Mutating a nanobody against a BLUF domain-containing protein

The starting design is a 114-residue nanobody modelled against a BLUF domain-containing protein from Sphingobacteriaceae, where it sits across strands, loops and helices. All structures and effects on binding described here come from structure prediction, not from experiments.

Target sequence: MYFLIYTSYAKSTNEQMLSVLLVQAREKNKACGITGMLLYVRGTFIQLIEGEQAQVKSLYKVIQRDERHLAPVVLMEGEIAERFFSNWSMGYKSISAEQLASEESYKCLNSPSEENKHEIIQLFRILLNEHANYLPVENSFR

Starting nanobody: QVQLVETGGGLVQPGGSLRLSCTASGFSFKDYSSTWYRQAPGKQRELVAVIQADDGATNYTDSVRGRFTISRDNTKNMVYLQMNSLKPEDTAVYYCNVQLNFSWGQGTQVTVSS

Computed backbone of the complex, before any changes:
């Protein structure tokens, strides 16, 4: 099992654009056996995707060409024993900068390494365990 | 904690030019991708330009491509936005920022008017 975390800058994000993005991502992820979580913070996307290595790397090439964001940068990638978000074709959370900054491991995103890999992964788990803000976008898909 | 200061805004006629400057304390611009955003009256803040930390690659929103240039001076620890061929639609408060920093400075006002 393989994972990849990247960050990028949303080109222009409104509820309609985000709704279309999430529907497309969930459909593609189901077809490719990909799970993950997408965070949105003040115009920045931070996404974790996980699955078979070939599928994860292929998906990231598609993500790199997506015109809905700019300057995608891989923060971290590698092998994992098992999925972190097996129930989510694409979890979504819009969080405030204050919520993200209140987590001790947030700073690890700016200096990712093998030494802090588990702290970065725990950050995503902690944020997922809070009530996710699916309401405007998630309900639009249903 | 990161502090960002934008300068260089002002009143300029259509077709004119301005150069905005971004200074920061608490980090080095060479280590982080840097951005310019703008917010026009009654509109959402929008991304204008990005310069990547590693290779210095740049990217722009379509409305400014070919007119604006983002650049970085690592020796002065500064980021710039050169704005040429300014249009009334470019009137906004301009903000700089860096990768994964979510605090905003005061911004600098750019007004393009006859």

Numbering is sequential along each chain, with no antibody scheme applied. In CDR3, the binder's F102 lies among target V41, R42, T44, A97, L100 and Y106, with a hydrogen bond from its backbone to R42. The binder's own L100 rests against target I46, L109 and N110, and its backbone bonds to Y106. The backbone of binder Q99 bonds to target Y9.

Elsewhere, binder T35, L47 and V50 gather around target Y9, while L47, V50, Q52 and N59 cover the target loop at L70 and A71. Binder Y32 meets target N110, and framework W104 meets target R42. Mutations are always in the binder, and each mutant is compared with the parent sequence, the best design so far.

Y32L/L100P/F102P scores far below the parent sequence. The model cannot place this mutant reliably, so there are no new contacts to read. Proline lacks a backbone NH and restricts the loop's shape, which may disrupt a CDR3 that relies on both backbone bonds and large side chains, but the three mutations cannot be judged separately.

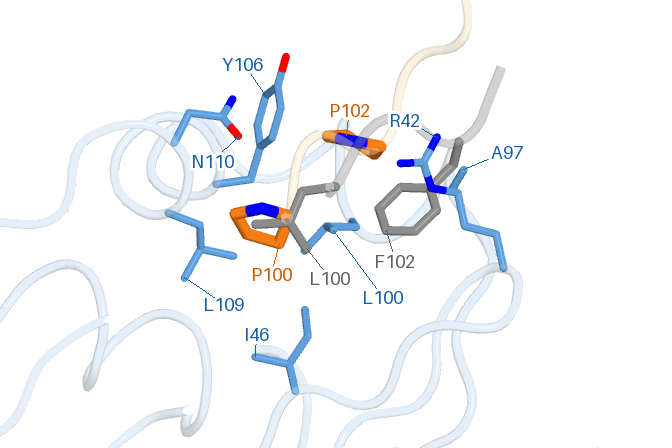
L100P and F102P, with old side chains in gray, new ones in orange, and target residues including R42, I46 and Y106 in blue. Dashes in these pictures mark polar contacts in a single prediction; the text follows the consensus of the predictions, so the two can differ.

With F102Y alone, computed binding goes down sharply, and the nanobody's position becomes uncertain. Tyrosine adds only a hydroxyl to the ring that sits among target V41, A97, L100 and Y106. This largely nonpolar pocket probably offers the hydroxyl too little room or no hydrogen-bond partner.

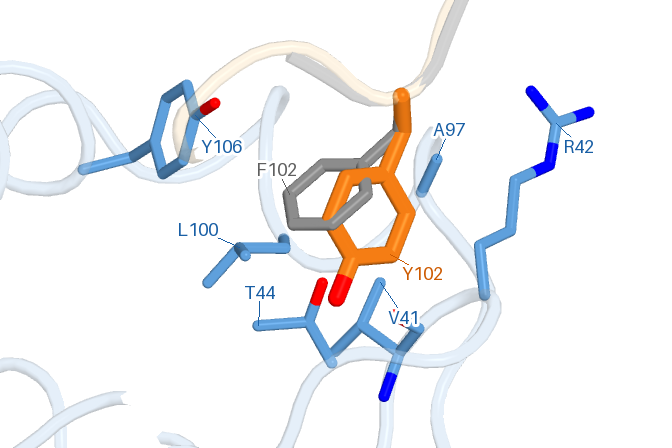
F102Y laid onto the earlier design's pose, with target V41, R42, T44, A97, L100 and Y106.

Q99D/L100E/F102T is predicted to weaken binding greatly. No dependable complex emerges. In the parent arrangement, E100 would bring a charge against target I46 and L109, and T102 would fill little of the phenylalanine's space. Either could be costly, and the part played by D99 is unknown.

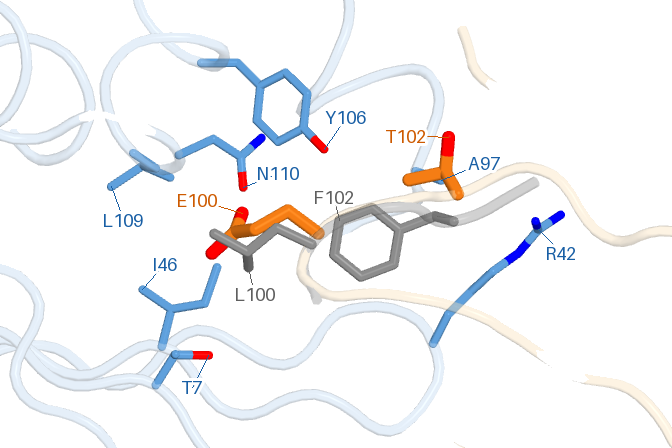
L100E and F102T laid onto the earlier design's pose, near target R42, I46, Y106 and L109.

L100I/F102N scores below the parent sequence, again without a trustworthy placement. Isoleucine keeps binder position 100 hydrophobic but branches closer to the backbone, while asparagine replaces the ring at 102 with a small polar amide. Poorer nonpolar packing is a plausible cause, though neither mutation is isolated.

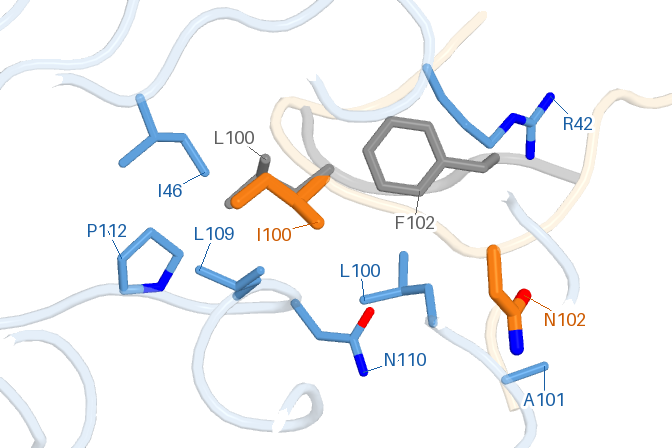
L100I and F102N with target R42, I46, L100, L109 and N110.

Computed binding goes up with Q99R. The arginine keeps the backbone bond to target Y9, adds packing against T7 and L75, and bonds to N110 through both backbone and side chain. Its length seems to let it reach more of the target in this setting. Q99R is carried forward.

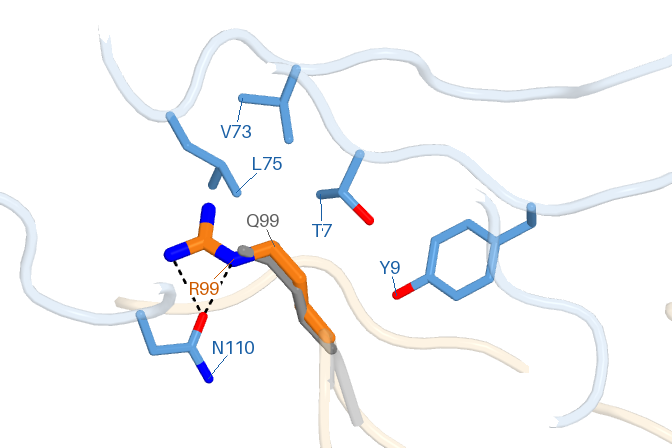
Q99R with target T7, Y9, V73, L75 and N110.

Y32K/N59S is predicted to strengthen binding. K32 only grazes target N110, where tyrosine rested, and S59 keeps the contact with target L70, so the mutated sites do not explain the gain. Binder R99 rearranges, gaining packing against target Y9 and a bond to the A71 backbone while giving up L75 and its own backbone bond to N110. Binder Q52 eases away from target A71. Both mutations enter the parent sequence.

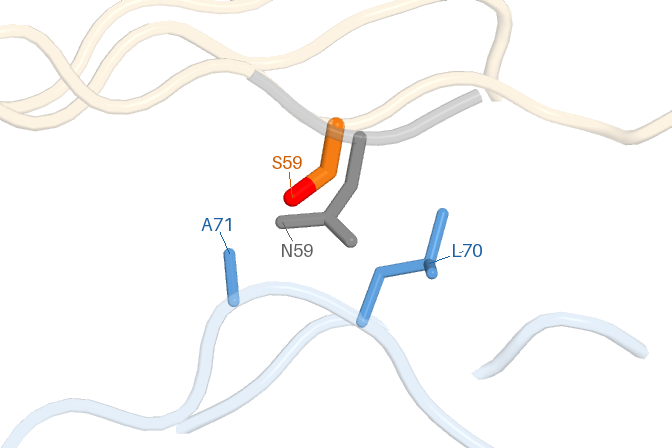
N59S beside target L70 and A71.

The reversion R99Q leaves computed binding about level. Glutamine retains the contact with target T7 and the backbone bond to Y9, but lacks arginine's packing against Y9 and V73 and its bond to the A71 backbone. In apparent compensation, binder K32 bonds to the backbone of target N110 and binder Q52 returns to A71. The parent sequence keeps R99.

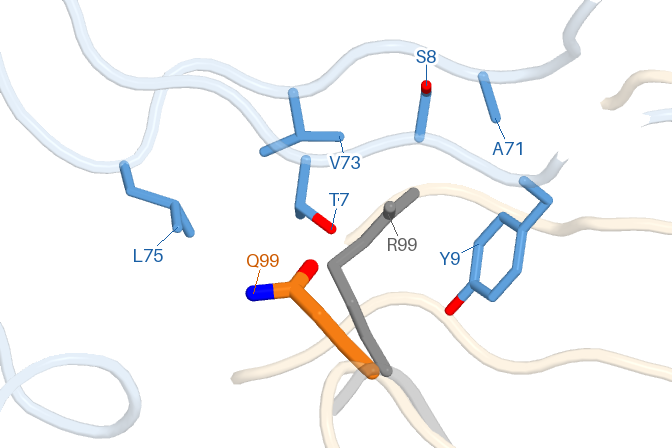
R99Q with target T7, Y9, A71 and V73.

For R99M/L100S, computed binding drops a long way, and the model settles on no reliable arrangement. Serine is probably too small and polar to replace leucine against target I46, L75 and L109. Methionine also cannot reproduce arginine's bond to the target backbone at A71, so the cost may be shared.

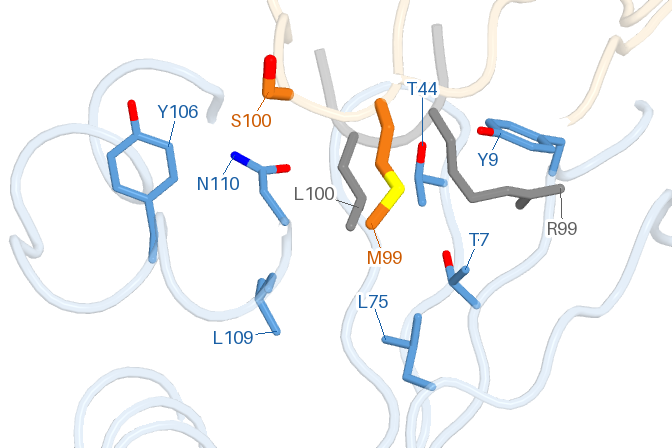
R99M and L100S with target T7, Y9, L75, Y106 and L109.

F102H scores far below the parent sequence and cannot be placed with confidence. Histidine is still a flat ring, but smaller and more polar. Together with F102Y, this suggests that the pocket between target V41 and Y106 needs phenylalanine's particular size and nonpolar surface, and that aromaticity is not enough.

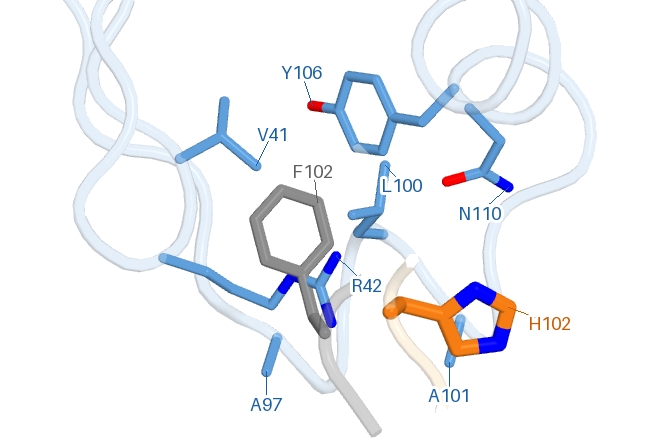
F102H among target V41, R42, A97, L100 and Y106.

Q52N makes little difference to computed binding. Glutamine only brushes target A71 and P72, and the shorter asparagine brushes A71, so little contact is at stake. The mutation is not kept.

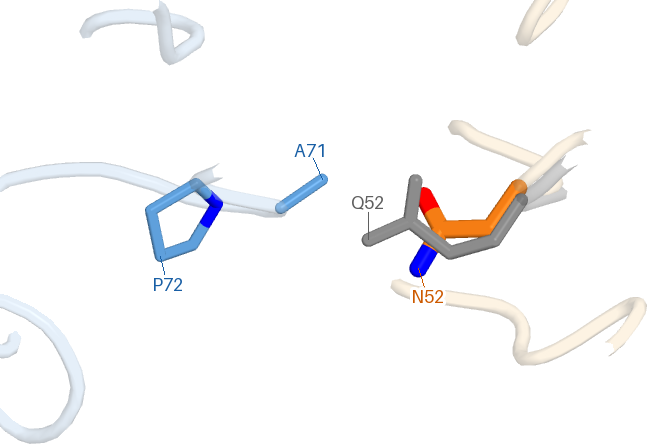
Q52N beside target A71 and P72.

Q52N/D54S/R99Q scores above the parent sequence. Q99 stays against target T7 and trades arginine's contacts with Y9, A71 and V73 for backbone and side-chain bonds to N110. Binder K32 also bonds to the N110 backbone. Binder S33 gains contact with target Y9 as L47 loses it, and binder V50 reaches target L70. N52 touches the target only lightly, and position 54 has no consistent contact before or after.

Since Q52N and R99Q are each neutral alone, the gain may come from D54S, which removes a negative charge, or from the combination. All three are carried forward.

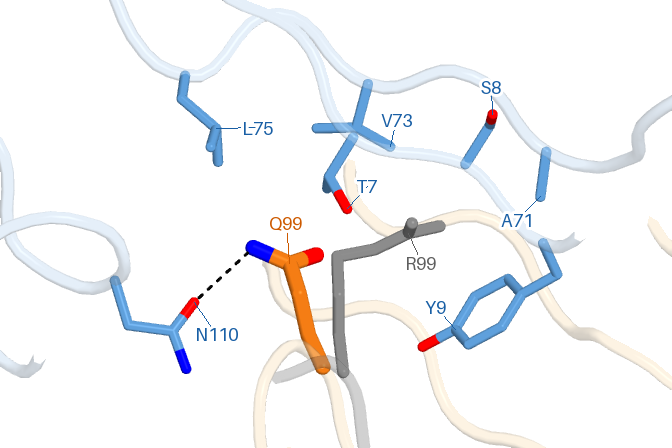
R99Q with target T7, Y9, A71, V73 and N110.

With N52R, computed binding is essentially unchanged. Arginine turns light contact into packing against target A71 and V73 and bonds to the P72 backbone. However, binder S33 loses target Y9 and binder A53 loses target V73, which may cancel the benefit. N52 stays.

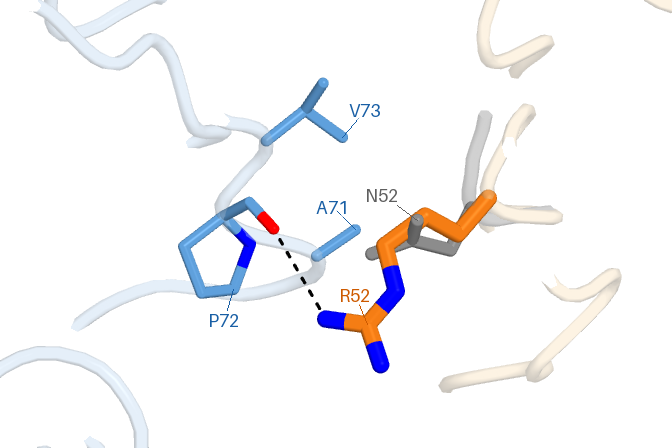
N52R with target A71, P72 and V73.

A53G/T58A raises computed binding. The direct contacts do not show why: glycine has less contact with target V73 than alanine did, and position 58 has no lasting contact in either form. Glycine may let CDR2 settle differently, since in the resulting design binder N52 lies against target A71 and bonds to the P72 backbone. Neither mutation is tested alone, and both join the parent sequence.

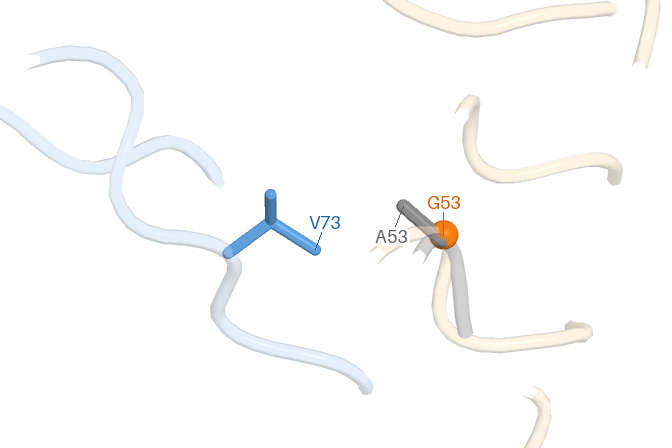
A53G beside target V73.

N52Q/Q99R is predicted to weaken binding. Q52 still meets target A71 but loses the bond to the P72 backbone. R99 gains target L75 and a backbone bond to Y9 at the expense of glutamine's bonds to N110, and binder S33 leaves Y9. The lost hydrogen bonds may account for the decline. Arginine helps in the starting design, so either its value depends on its surroundings or N52Q outweighs it here.

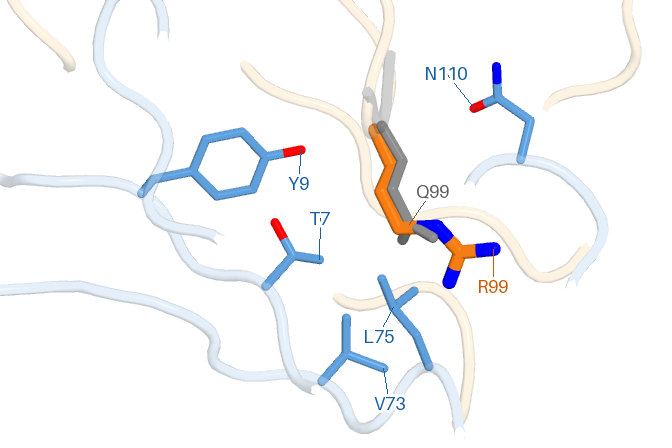
Q99R among target T7, Y9, V73, L75 and N110.

T35V/N52S scores on a par with the parent sequence. Valine, similar in shape to threonine, keeps the contact with target Y9. Serine loses the bond to target P72 and only skims A71 and V73, while binder Y37 and L47 close in on Y9, perhaps making up the difference. Neither mutation is adopted.

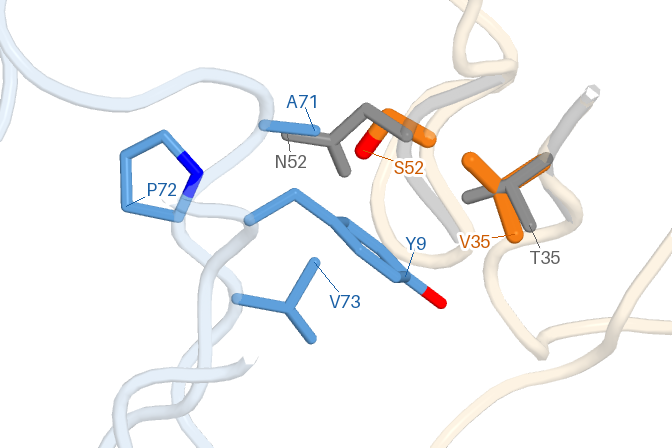
T35V and N52S with target Y9, A71, P72 and V73.

Computed binding goes down with S33N. Asparagine preserves the contact with target Y9 and even adds a bond to the A71 backbone, so the contacts do not explain the loss. The larger amide may cost more to accommodate and strip of water than that bond returns. S33 stays.

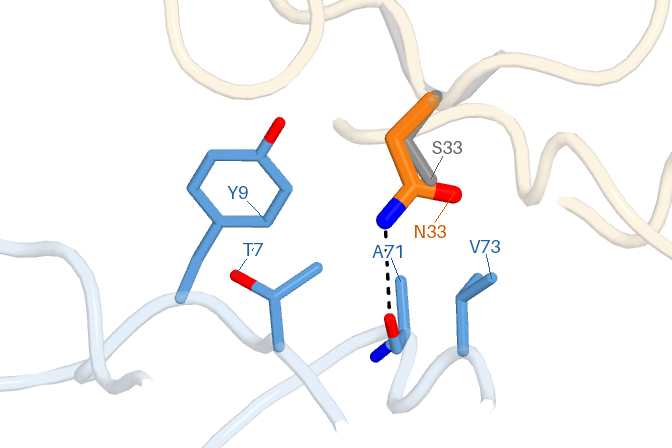
S33N with target T7, Y9, A71 and V73.

S54T has no clear effect on computed binding. Serine rests against target V73 in the parent sequence, whereas threonine hardly reaches it, suggesting that this contact contributes little. S54 is retained.

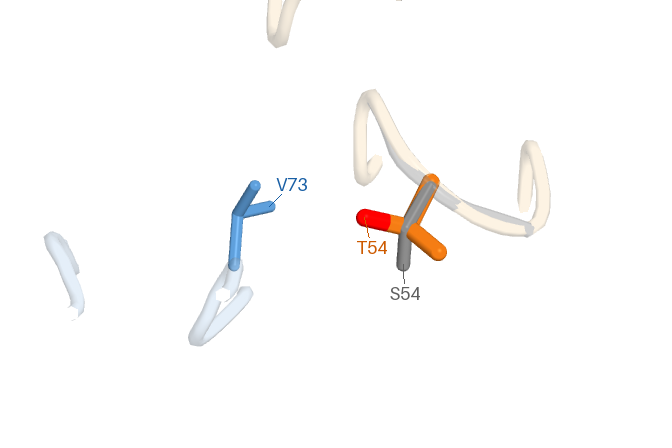
S54T beside target V73.

L100V scores below the parent sequence. Valine keeps target L109 and N110 and picks up T7, but no longer reaches I46 or L75. Its backbone bond moves from target Y106 to N110, and binder Q99 loses its side-chain bond to N110. Leucine's extra length appears to matter for spanning this hydrophobic patch, and it is kept.

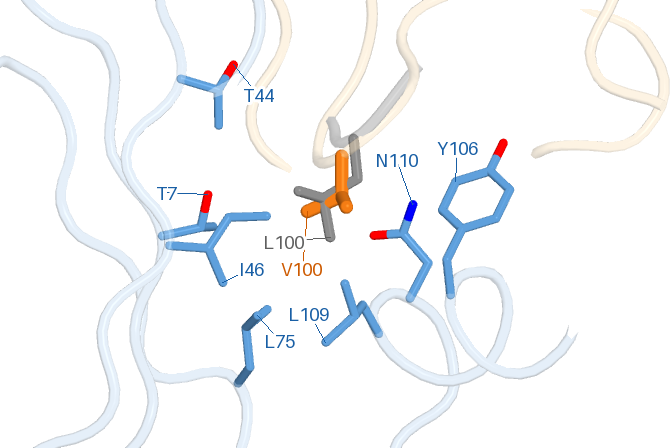
L100V with target T7, I46, L75, Y106, L109 and N110.

The best design overall is Y32K/Q52N/A53G/D54S/T58A/N59S, with position 99 back at its original glutamine. Its computed binding is far above that of the starting design, and its interface is predicted with confidence.

Final nanobody: QVQLVETGGGLVQPGGSLRLSCTASGFSFKDKSSTWYRQAPGKQRELVAVINGSDGAASYTDSVRGRFTISRDNTKNMVYLQMNSLKPEDTAVYYCNVQLNFSWGQGTQVTVSS

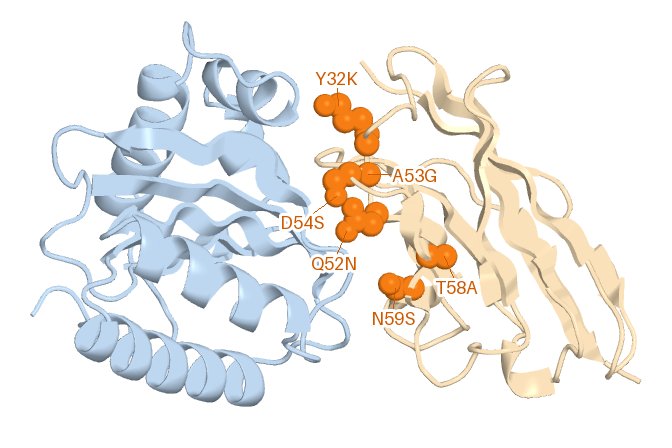
The whole final complex, with the target in pale blue, the binder in pale orange and side chains that differ from the start as orange spheres.

Against this target, the predictions favor a hydrophobic CDR3 anchor: phenylalanine at binder 102 for the pocket formed by target V41, R42, T44, A97, L100 and Y106, and leucine at binder 100 to span target I46, L75 and L109, each with its backbone free to hydrogen bond. Beside the anchor they favor polar side chains, with binder Q99 and K32 bonding to target N110. Arginine at 99 is useful only in some backgrounds.

Around target Y9 and the stretch from L70 to V73, the favored binder surface is made of modest side chains: S33 and T35, nonpolar L47 and V50, and a compact CDR2 with N52, G53, S54 and S59. Positions 35, 52 and 54 tolerate some variation. The predictions argue against tyrosine or histidine at 102, valine at 100 and asparagine at 33, and against combinations that put proline, charge or small polar residues into the anchor. An added hydrogen bond is not enough by itself to raise computed binding.